# Nanobody swaps against a Microbacterium AAA domain-containing protein

The target is an AAA domain-containing protein from an unclassified Microbacterium, possibly just one domain of it.

Target sequence: PFTSARPPRHIAAGGTPLPEYRATAHPATGGTADPRVILAATQTVRDLLATGTVTTPDGTRTLDPSDVAVIAPHVEQSALAAASLADLPDVFVGTINQAQGLQREAVVAIHPLLGHDVTERFALDLGRLCVALSRHRAHVTVITDERSPESLAEALREQPQHSTFALHAALLARLLGTT

Starting nanobody, numbered sequentially rather than by an antibody scheme: QVQLQESGGGLVQAGGSLRLSCAASGGFADFVAMAWFRQAPGKAREFAAGILIILGITDYEDSVKGRFTISRDNAKNTMYLQMNSLKPEDTAVYYCAAAEVPGGPGIREPDFYDYWGKGTQVTVSS

Co-folded model of the target and the binder:
């Protein structure tokens, strides 16, 4: 009963509770700095701040910019996102390395595979994904490359026993809600 | 300082079961992944089972799939390995590992993990 007496921490958008993790898929044919990706990340921040509330054991309050972080795998992604969010300086914008130890109520994270061949060592680094997706207290929105599921499926057809490809594929499927 | 303490090892007959525990003295809430590795006499330490904090995703080495189950209890700062249908080839020292700032691309690699326990002996007799 005492674990059930602690209401779960969560964010609601426009009154609708958000899951702890969600993901959206986007074209990224312009590479890691595709403007559509930067817009997807920064618009998500703006949407969260426009209608978001956070519920904690102390009650419910409006989400404010200091509750939010944008986390990106690449310096150029974080620089472009920061420029787009210059009117909201209390929103943290940085790389995965800069976000080590950070905690925010809501995180918008650009998936490390976005814009990459899924076999690239940097993009495949599961540790970087784990850090990026564990900086939140209440909610993460993951900005994904719409091509990643098929790219991972192709890689797994070529190497069916590749455990890291399999883990990336399983995580992405769960994040996108396709399972 | 973070310390991991394994328990639950011992001697068991083939076909039997054991449950290993790994208690963390601190830092449990900051771990992004935990795993069990094992080392049989004269062999390299090898991955047995792992669990990610993200969505509770698990991974098992093929020889233990279906027999071993990894889990976490956040209230007790403890990870478990339930080992069923044990075989003599499961005889090894079992090590608990945890990652706060993982160092490599995959959870099956020892370099992924920041912290290690001292190990607990599991012996399966035929």
């Amino acid at each position: 009963p005492f674990t059930s007496a602690r209401p779960p921490r969560h964010i609601a958008a426009g009154g609708t509770p958000l899951p702890e993790y969600r993901a959206t898929a986007h074209p990224a044919t312009g590479g890691t700095a595709d403007p559509r990706v930067i817009l997807a990340a920064t618009q998500t921040v703006r949407d969260l701040l426009a209608t978001g509330t956070v519920t904690t054991p102390d009650g419910t309050r409006t989400l404010d910019p200091s509750d939010v972080a944008v986390i990106a795998p690449h310096v150029e992604q974080s620089a472009l996102a920061a420029a787009s969010l210059a009117d909201l300086p209390d929103v943290f914008v940085g790389t995965i390395n800069q976000a080590q130890g950070l905690q925010r109520e809501a995180v918008v994270a650009i998936h490390p595979l976005l814009g990459h061949d899924v076999t690239e060592r940097f993009a495949l680094d599961l540790g970087r994904l784990c850090v990026a997706l564990s900086r939140h207290r209440a909610h993460v929105t993951v900005i994904t490359d719409e091509r990643s599921p098929e790219s991972l499926a192709e890689a797994l057809r070529e190497q069916p026993q590749h455990s890291t490809f399999a883990l990336h594929a399983a995580l992405l499927a769960r994040l996108l809600g396709t399972t | 300082q973070v310390q991991l303490q394994e328990s639950g090892g011992g001697l068991v007959q083939a076909g039997g079961s054991l449950r290993l525990s790994c208690a963390a003295s601190g830092g449990f809430a900051d771990f992004v992944a935990m795993a069990w590795f094992r080392q049989a006499p004269g062999k390299a330490r090898e991955f047995a089972a792992g669990i990610l904090i993200i969505l509770g995703i698990t991974d098992y080495e093929d020889s233990v799939k279906g027999r071993f189950t990894i889990s976490r209890d956040n209230a007790k700062n403890t990870m478990y390995l339930q080992m069923n249908s044990l075989k003599p080839e499961d005889t090894a020292v079992y090590y608990c590992a945890a990652a706060e700032v993982p160092g490599g691309p995959g959870i099956r690699e020892p370099d992924f993990y920041d912290y290690w326990g001292k190990g607990t002996q599991v012996t399966v007799s035929s």

All structures and binding effects here are computed estimates, which only experiments could confirm.

## p.Asp59Leu + p.Gly106Arg

What happens with leucine at CDR2 position 59 and arginine at CDR3 position 106? Predicted affinity decreases sharply, so the starting design remains the baseline. Originally, Asp59 rests against target Leu167, and Gly106 grazes target Leu126 and Thr164. The variant has no reliable modelled pose, so crowding by the arginine is only a guess.

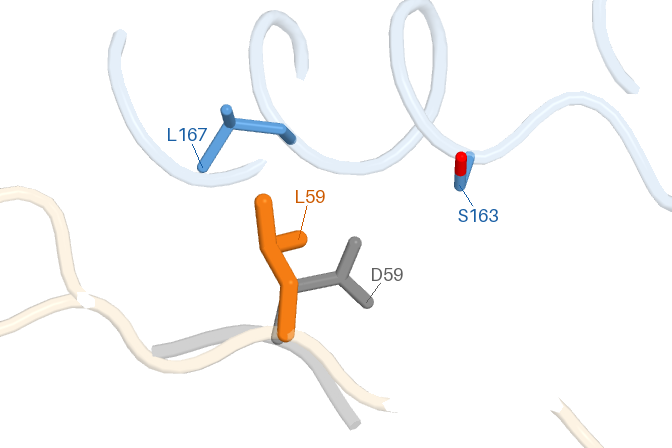
The p.Asp59Leu swap near target Ser163 and Leu167, with the old side chain gray, the new one orange and target residues blue. Throughout, dashed lines are the polar contacts of just the one model drawn; the text counts only contacts that most of the models share.

## p.Val101Ile + p.Arg108Ser

How does CDR3 respond to a longer residue at 101 and a shorter one at 108? The modelled interaction gets much weaker. Ile101 only brushes target Gln100, as valine does, while Ser108 loses arginine's hydrogen bond and packing with target Ser163. Lost reach at 108 is the likelier cause, though this trial does not isolate it.

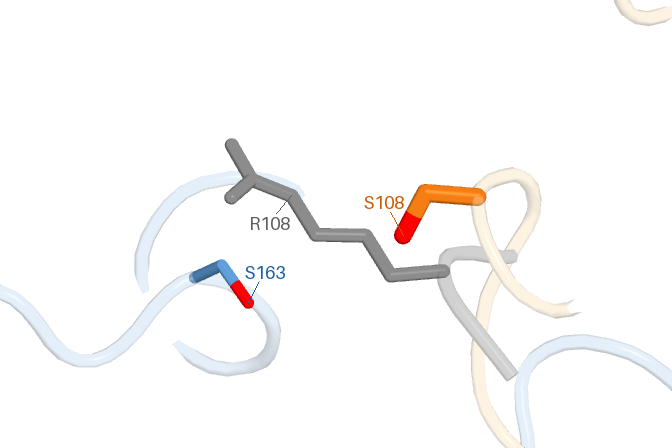
The p.Arg108Ser swap beside target Ser163.

## p.Val101Tyr + p.Gly103Glu

What do tyrosine and glutamate do in CDR3? Predicted affinity increases, and this design becomes the baseline. Where valine skims target Gln100, Tyr101 lies against Gln100 and Val131 and hydrogen-bonds to the target's Gly101 backbone. A ring with a polar tip plausibly suits this partly polar patch.

Position 103 makes no lasting contact before or after. The pose also shifts, and the binder's Pro105 gains a backbone hydrogen bond to target Thr164, so tyrosine cannot take sole credit.

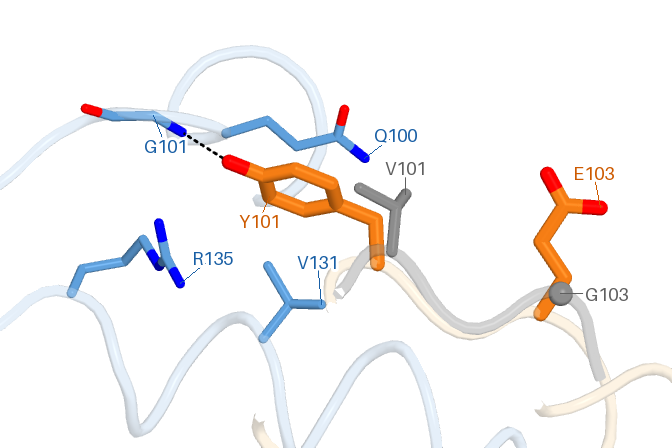
The p.Val101Tyr + p.Gly103Glu swaps with target Gln100, Gly101, Val131 and Arg135.

## p.Asp59Thr + p.Tyr101Leu

What follows from threonine at 59 and leucine at 101? There is a large decrease in predicted affinity. Thr59 still meets target Leu167, but Leu101 only grazes target Val131 and Arg135. Its side chain has neither a ring nor a hydroxyl, and the lost packing and hydrogen bond probably contribute.

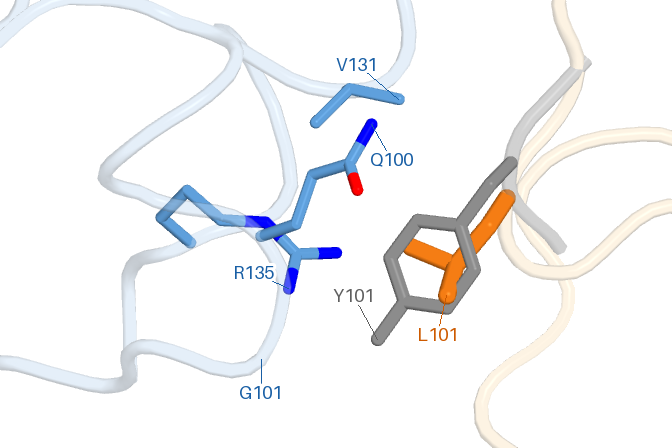
The p.Tyr101Leu swap with target Gln100, Gly101, Val131 and Arg135.

## p.Phe31Gly + p.Gly106Ser

What if CDR1 loses a ring while CDR3 gains a hydroxyl? The modelled interaction gets stronger, and both swaps join the baseline. Gly31 gives up phenylalanine's contact with target Phe2, and Ser106 brushes only target Thr164. Elsewhere, the binder's Glu103 settles against target Arg128, while its Ile57 leaves target Arg174. The swapped residues' contacts do not explain the gain; altered loop shape might.

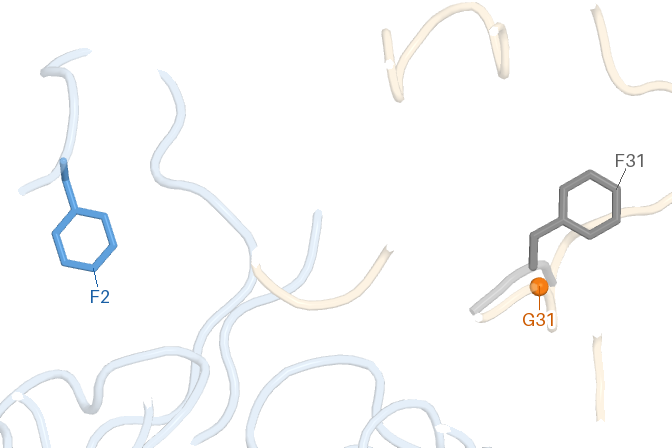
The p.Phe31Gly swap beside target Phe2.

## p.Ile53Leu + p.Gly56Asp

How does CDR2 fare with leucine at 53 and aspartate at 56? Predicted affinity increases, making this the new baseline. Ile53 has no lasting contact, whereas Leu53 nestles against target Pro1 and Phe2. Position 56 stays off the target.

The binder's Met34 and framework Arg72 also reach target Phe2, while its Ile54 trades target Leu171 for Ser134. Leucine's different branching may help enclose the target's nonpolar chain end, although an indirect effect of Asp56 remains possible.

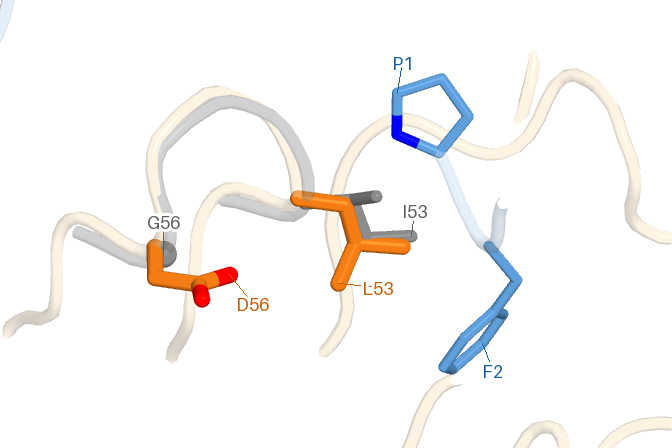
The p.Ile53Leu + p.Gly56Asp swaps with target Pro1 and Phe2.

## p.Met34Ile + p.Ile107Glu

What comes of a branched residue in CDR1 and an acid in CDR3? The modelled interaction becomes far weaker. Ile34 keeps methionine's contact with target Phe2, but Glu107 leaves isoleucine's partner, target Leu167, for Leu126. A charge beside these leucines is probably costly. Despite new contacts around target Phe2, the salt bridge from the binder's Asp30 to target Arg135 also breaks.

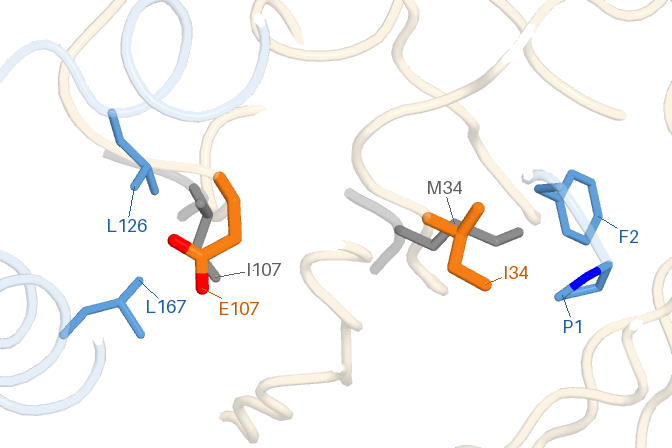
The p.Met34Ile + p.Ile107Glu swaps with target Pro1, Phe2, Leu126 and Leu167.

## p.Val32Tyr + p.Pro105Gln

What is the effect of larger, more polar residues at 32 and 105? Predicted affinity decreases. Tyr32 keeps valine's contact with target Cys130, reaches Val131 and hydrogen-bonds to Ser134 and Arg135. Gln105 keeps proline's partners, target Arg121 and Leu124, and adds Asp125, but hydrogen-bonds to the Arg121 backbone instead of Thr164.

Meanwhile, the binder's Asp30 loses its salt bridge, and its Leu52 and Ile54 leave target Cys130 and Ser134, respectively. The new contacts may come at the expense of better ones.

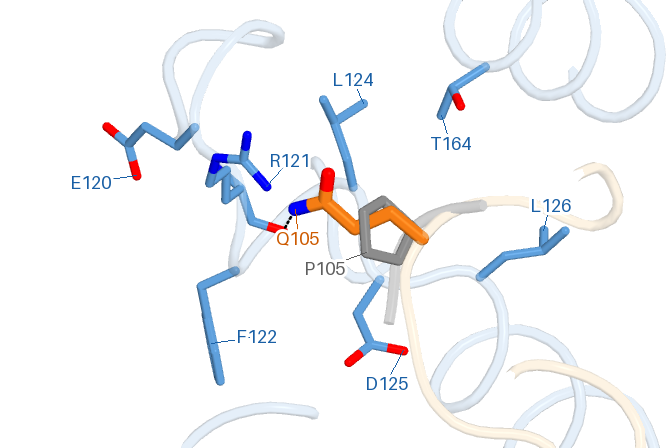
The p.Pro105Gln swap with target Arg121, Leu124, Asp125 and Thr164.

## p.Tyr101Phe + p.Glu103Leu

What happens when two CDR3 residues turn nonpolar? The modelled interaction gets weaker. Phe101 still lies against target Gln100 and Gly101, but loses the hydrogen bond and the Val131 contact. Leu103 abandons target Arg128, and the binder's Asp30 salt bridge disappears too. Either the missing hydroxyl or the missing negative charge could matter.

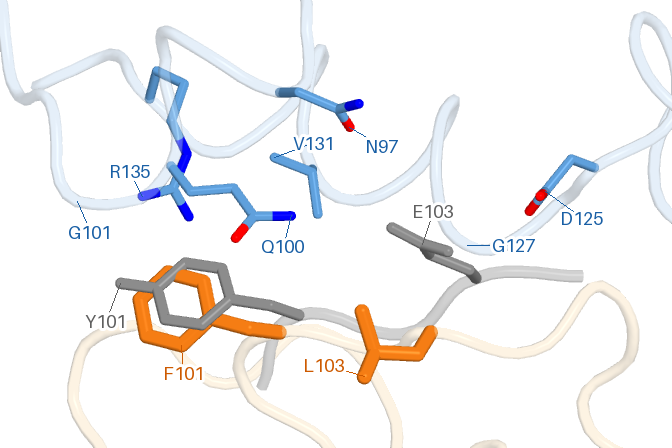
The p.Tyr101Phe + p.Glu103Leu swaps with target Gln100, Gly101, Val131 and Arg135.

## p.Tyr101Arg + p.Phe112Asp

How do charges perform in place of two CDR3 rings? Predicted affinity decreases steeply. Arg101 holds none of tyrosine's contacts, and Asp112 loses phenylalanine's seat on target Gly127. The binder's Gly104 also loses backbone hydrogen bonds to target Asp125 and Gly127. Flat rings likely fit these surfaces better than charged groups that prefer water.

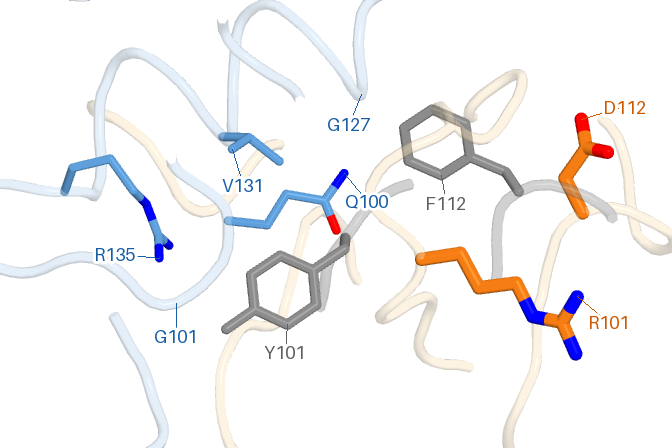
The p.Tyr101Arg + p.Phe112Asp swaps with target Gln100, Gly101, Gly127 and Val131.

## p.Asp59Tyr + p.Gly104His

What if rings go in at 59 and 104? The modelled interaction gets much weaker. Tyr59 retains the contact with target Leu167. Gly104 makes backbone hydrogen bonds to target Asp125, Leu126 and Gly127, whereas His104 has no lasting contact. Histidine may be too bulky for so close an approach, though the swap at 59 could also contribute.

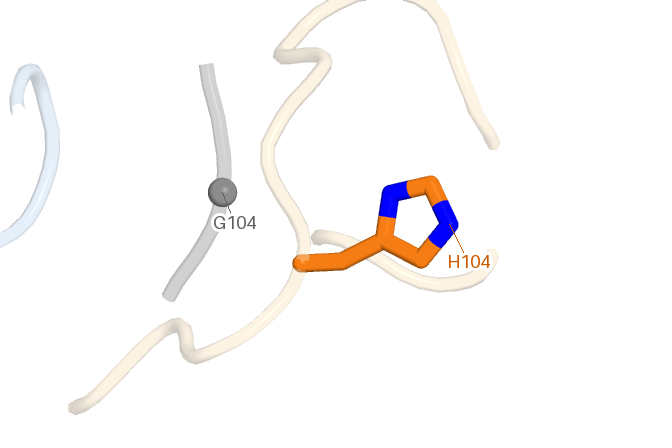
The p.Gly104His swap, with the old binder overlaid on the new pose and no target residue near enough to draw.

## p.Leu52Arg + p.Leu53Gly

How does CDR2 behave with arginine and glycine replacing adjacent leucines? Predicted affinity decreases greatly, and the nanobody adopts a different pose. Leu52 covers target Leu126 and Cys130; Arg52 instead lies against target His136 and hydrogen-bonds to its backbone. Gly53 loses target Pro1 and Phe2 and merely skims Glu20. The leucines together appear to anchor the baseline's pose.

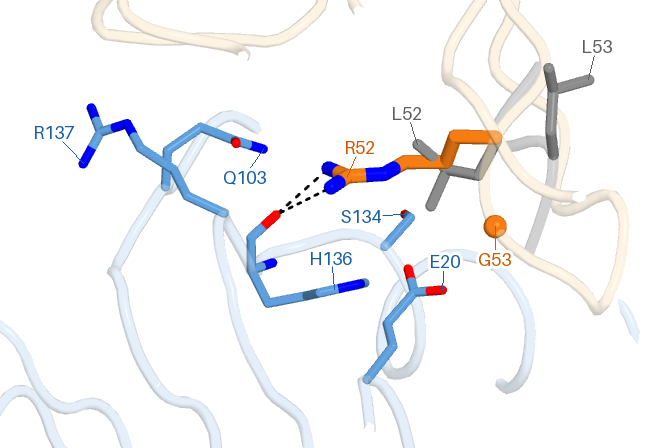
The p.Leu52Arg + p.Leu53Gly swaps with target Glu20 and His136, the old binder overlaid on the new pose.

## p.Asp30His + p.Pro102Asp

What results when CDR1 gives up an acid and CDR3 acquires one? A much weaker modelled interaction follows. His30 replaces the salt bridge to target Arg135 with glancing contacts. Proline sits snugly on target Gly127, while Asp102 only brushes it and Asp125, where like charges may repel. The binder's Leu52 also loses target Leu126 and Cys130. Either swap could be responsible.

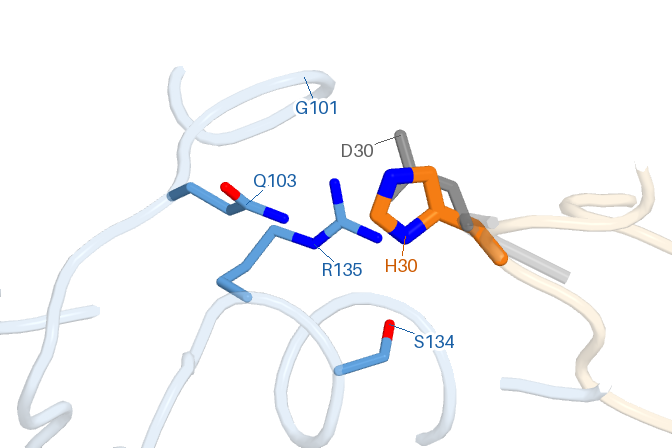
The p.Asp30His swap with target Gln103, Ser134 and Arg135.

## p.Leu55Tyr + p.Gly104Ser

What changes with tyrosine at 55 and serine at 104? Predicted affinity stays about level, and the baseline stands. Tyr55 keeps leucine's partners, target Tyr21, Leu171, Arg174 and Leu175, but not its backbone hydrogen bond to Arg174. Ser104 loses glycine's hydrogen bonds and only grazes target Asp125 and Gly127. New hydrogen bonds, from the binder's Asp30 to target Gln103 and its Tyr101 to target Arg135, may compensate.

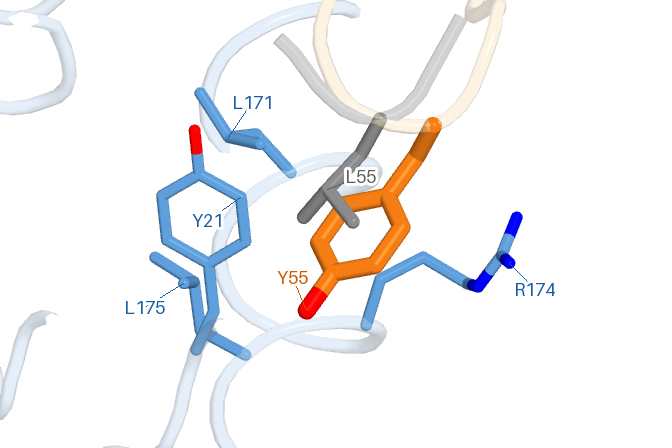
The p.Leu55Tyr swap with target Tyr21, Leu171, Arg174 and Leu175.

## p.Pro105Ser + p.Phe112Trp

What does CDR3 make of serine at 105 and a larger ring at 112? The modelled interaction is essentially unchanged, so neither swap is kept. Ser105 preserves the backbone hydrogen bond to target Thr164 but loses proline's packing with Arg121 and Leu124. Trp112 covers target Leu126 as well as Gly127, perhaps offsetting that loss and the binder's lost Gly104 hydrogen bonds to target Asp125 and Leu126.

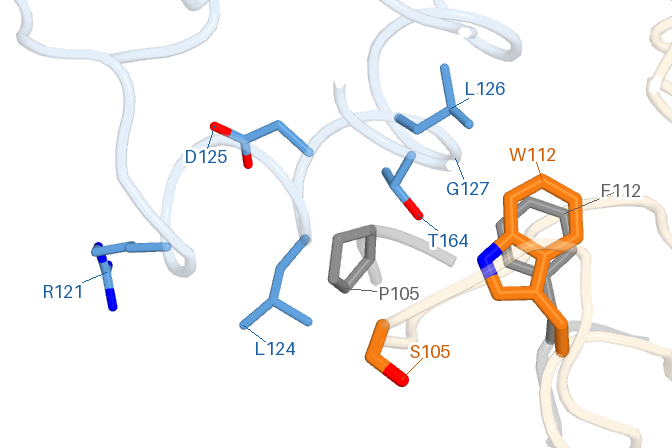
The p.Pro105Ser + p.Phe112Trp swaps with target Arg121, Leu124, Leu126, Gly127 and Thr164.

## What this target wants from a binder

The best design carries p.Phe31Gly + p.Ile53Leu + p.Gly56Asp + p.Val101Tyr + p.Gly103Glu + p.Gly106Ser. Its predicted affinity is far above that of the start, and its interface is modelled with confidence.

Final sequence: QVQLQESGGGLVQAGGSLRLSCAASGGFADGVAMAWFRQAPGKAREFAAGILLILDITDYEDSVKGRFTISRDNAKNTMYLQMNSLKPEDTAVYYCAAAEYPEGPSIREPDFYDYWGKGTQVTVSS

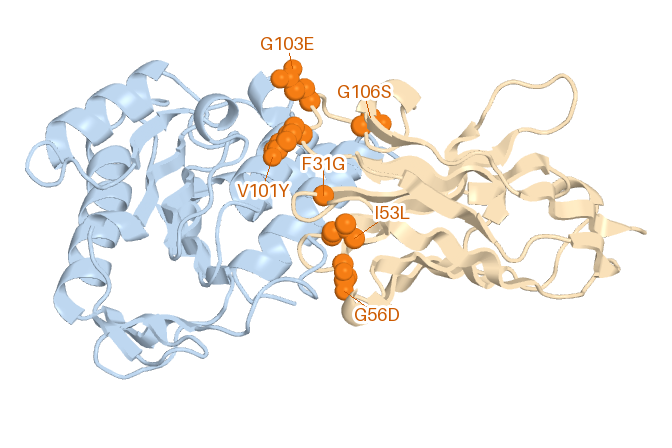
The whole final complex, with the target pale blue, the binder pale orange and side chains that differ from the start as orange spheres.

Because swaps come in pairs, preferences at single positions are inferences. The predictions favor a nonpolar CDR2, with Leu52, Ile54, Leu55 and Ile57 covering target Tyr21 and the helical surfaces around Cys130 and Leu171. The binder's Leu53, Phe28, Met34 and nearby framework residues surround target Phe2.

In CDR3, they favor Tyr101 for packing and hydrogen bonding near target Gln100, Pro102 and an aromatic residue at 112 over target Gly127, and a small residue at 104. Nonpolar Ile107 suits target Leu167, and long Arg108 reaches target Ser163. The binder's acidic Asp30 and Glu103 complement target Arg135 and Arg128, respectively.

The models disfavor designs with charges at binder positions 52, 102, 107 or 112, or with added bulk at 32 or 104. Every design replacing the binder's Asp59 also fares much worse, though its contacts do not explain why. Extra contacts appear to offer little when they displace existing ones.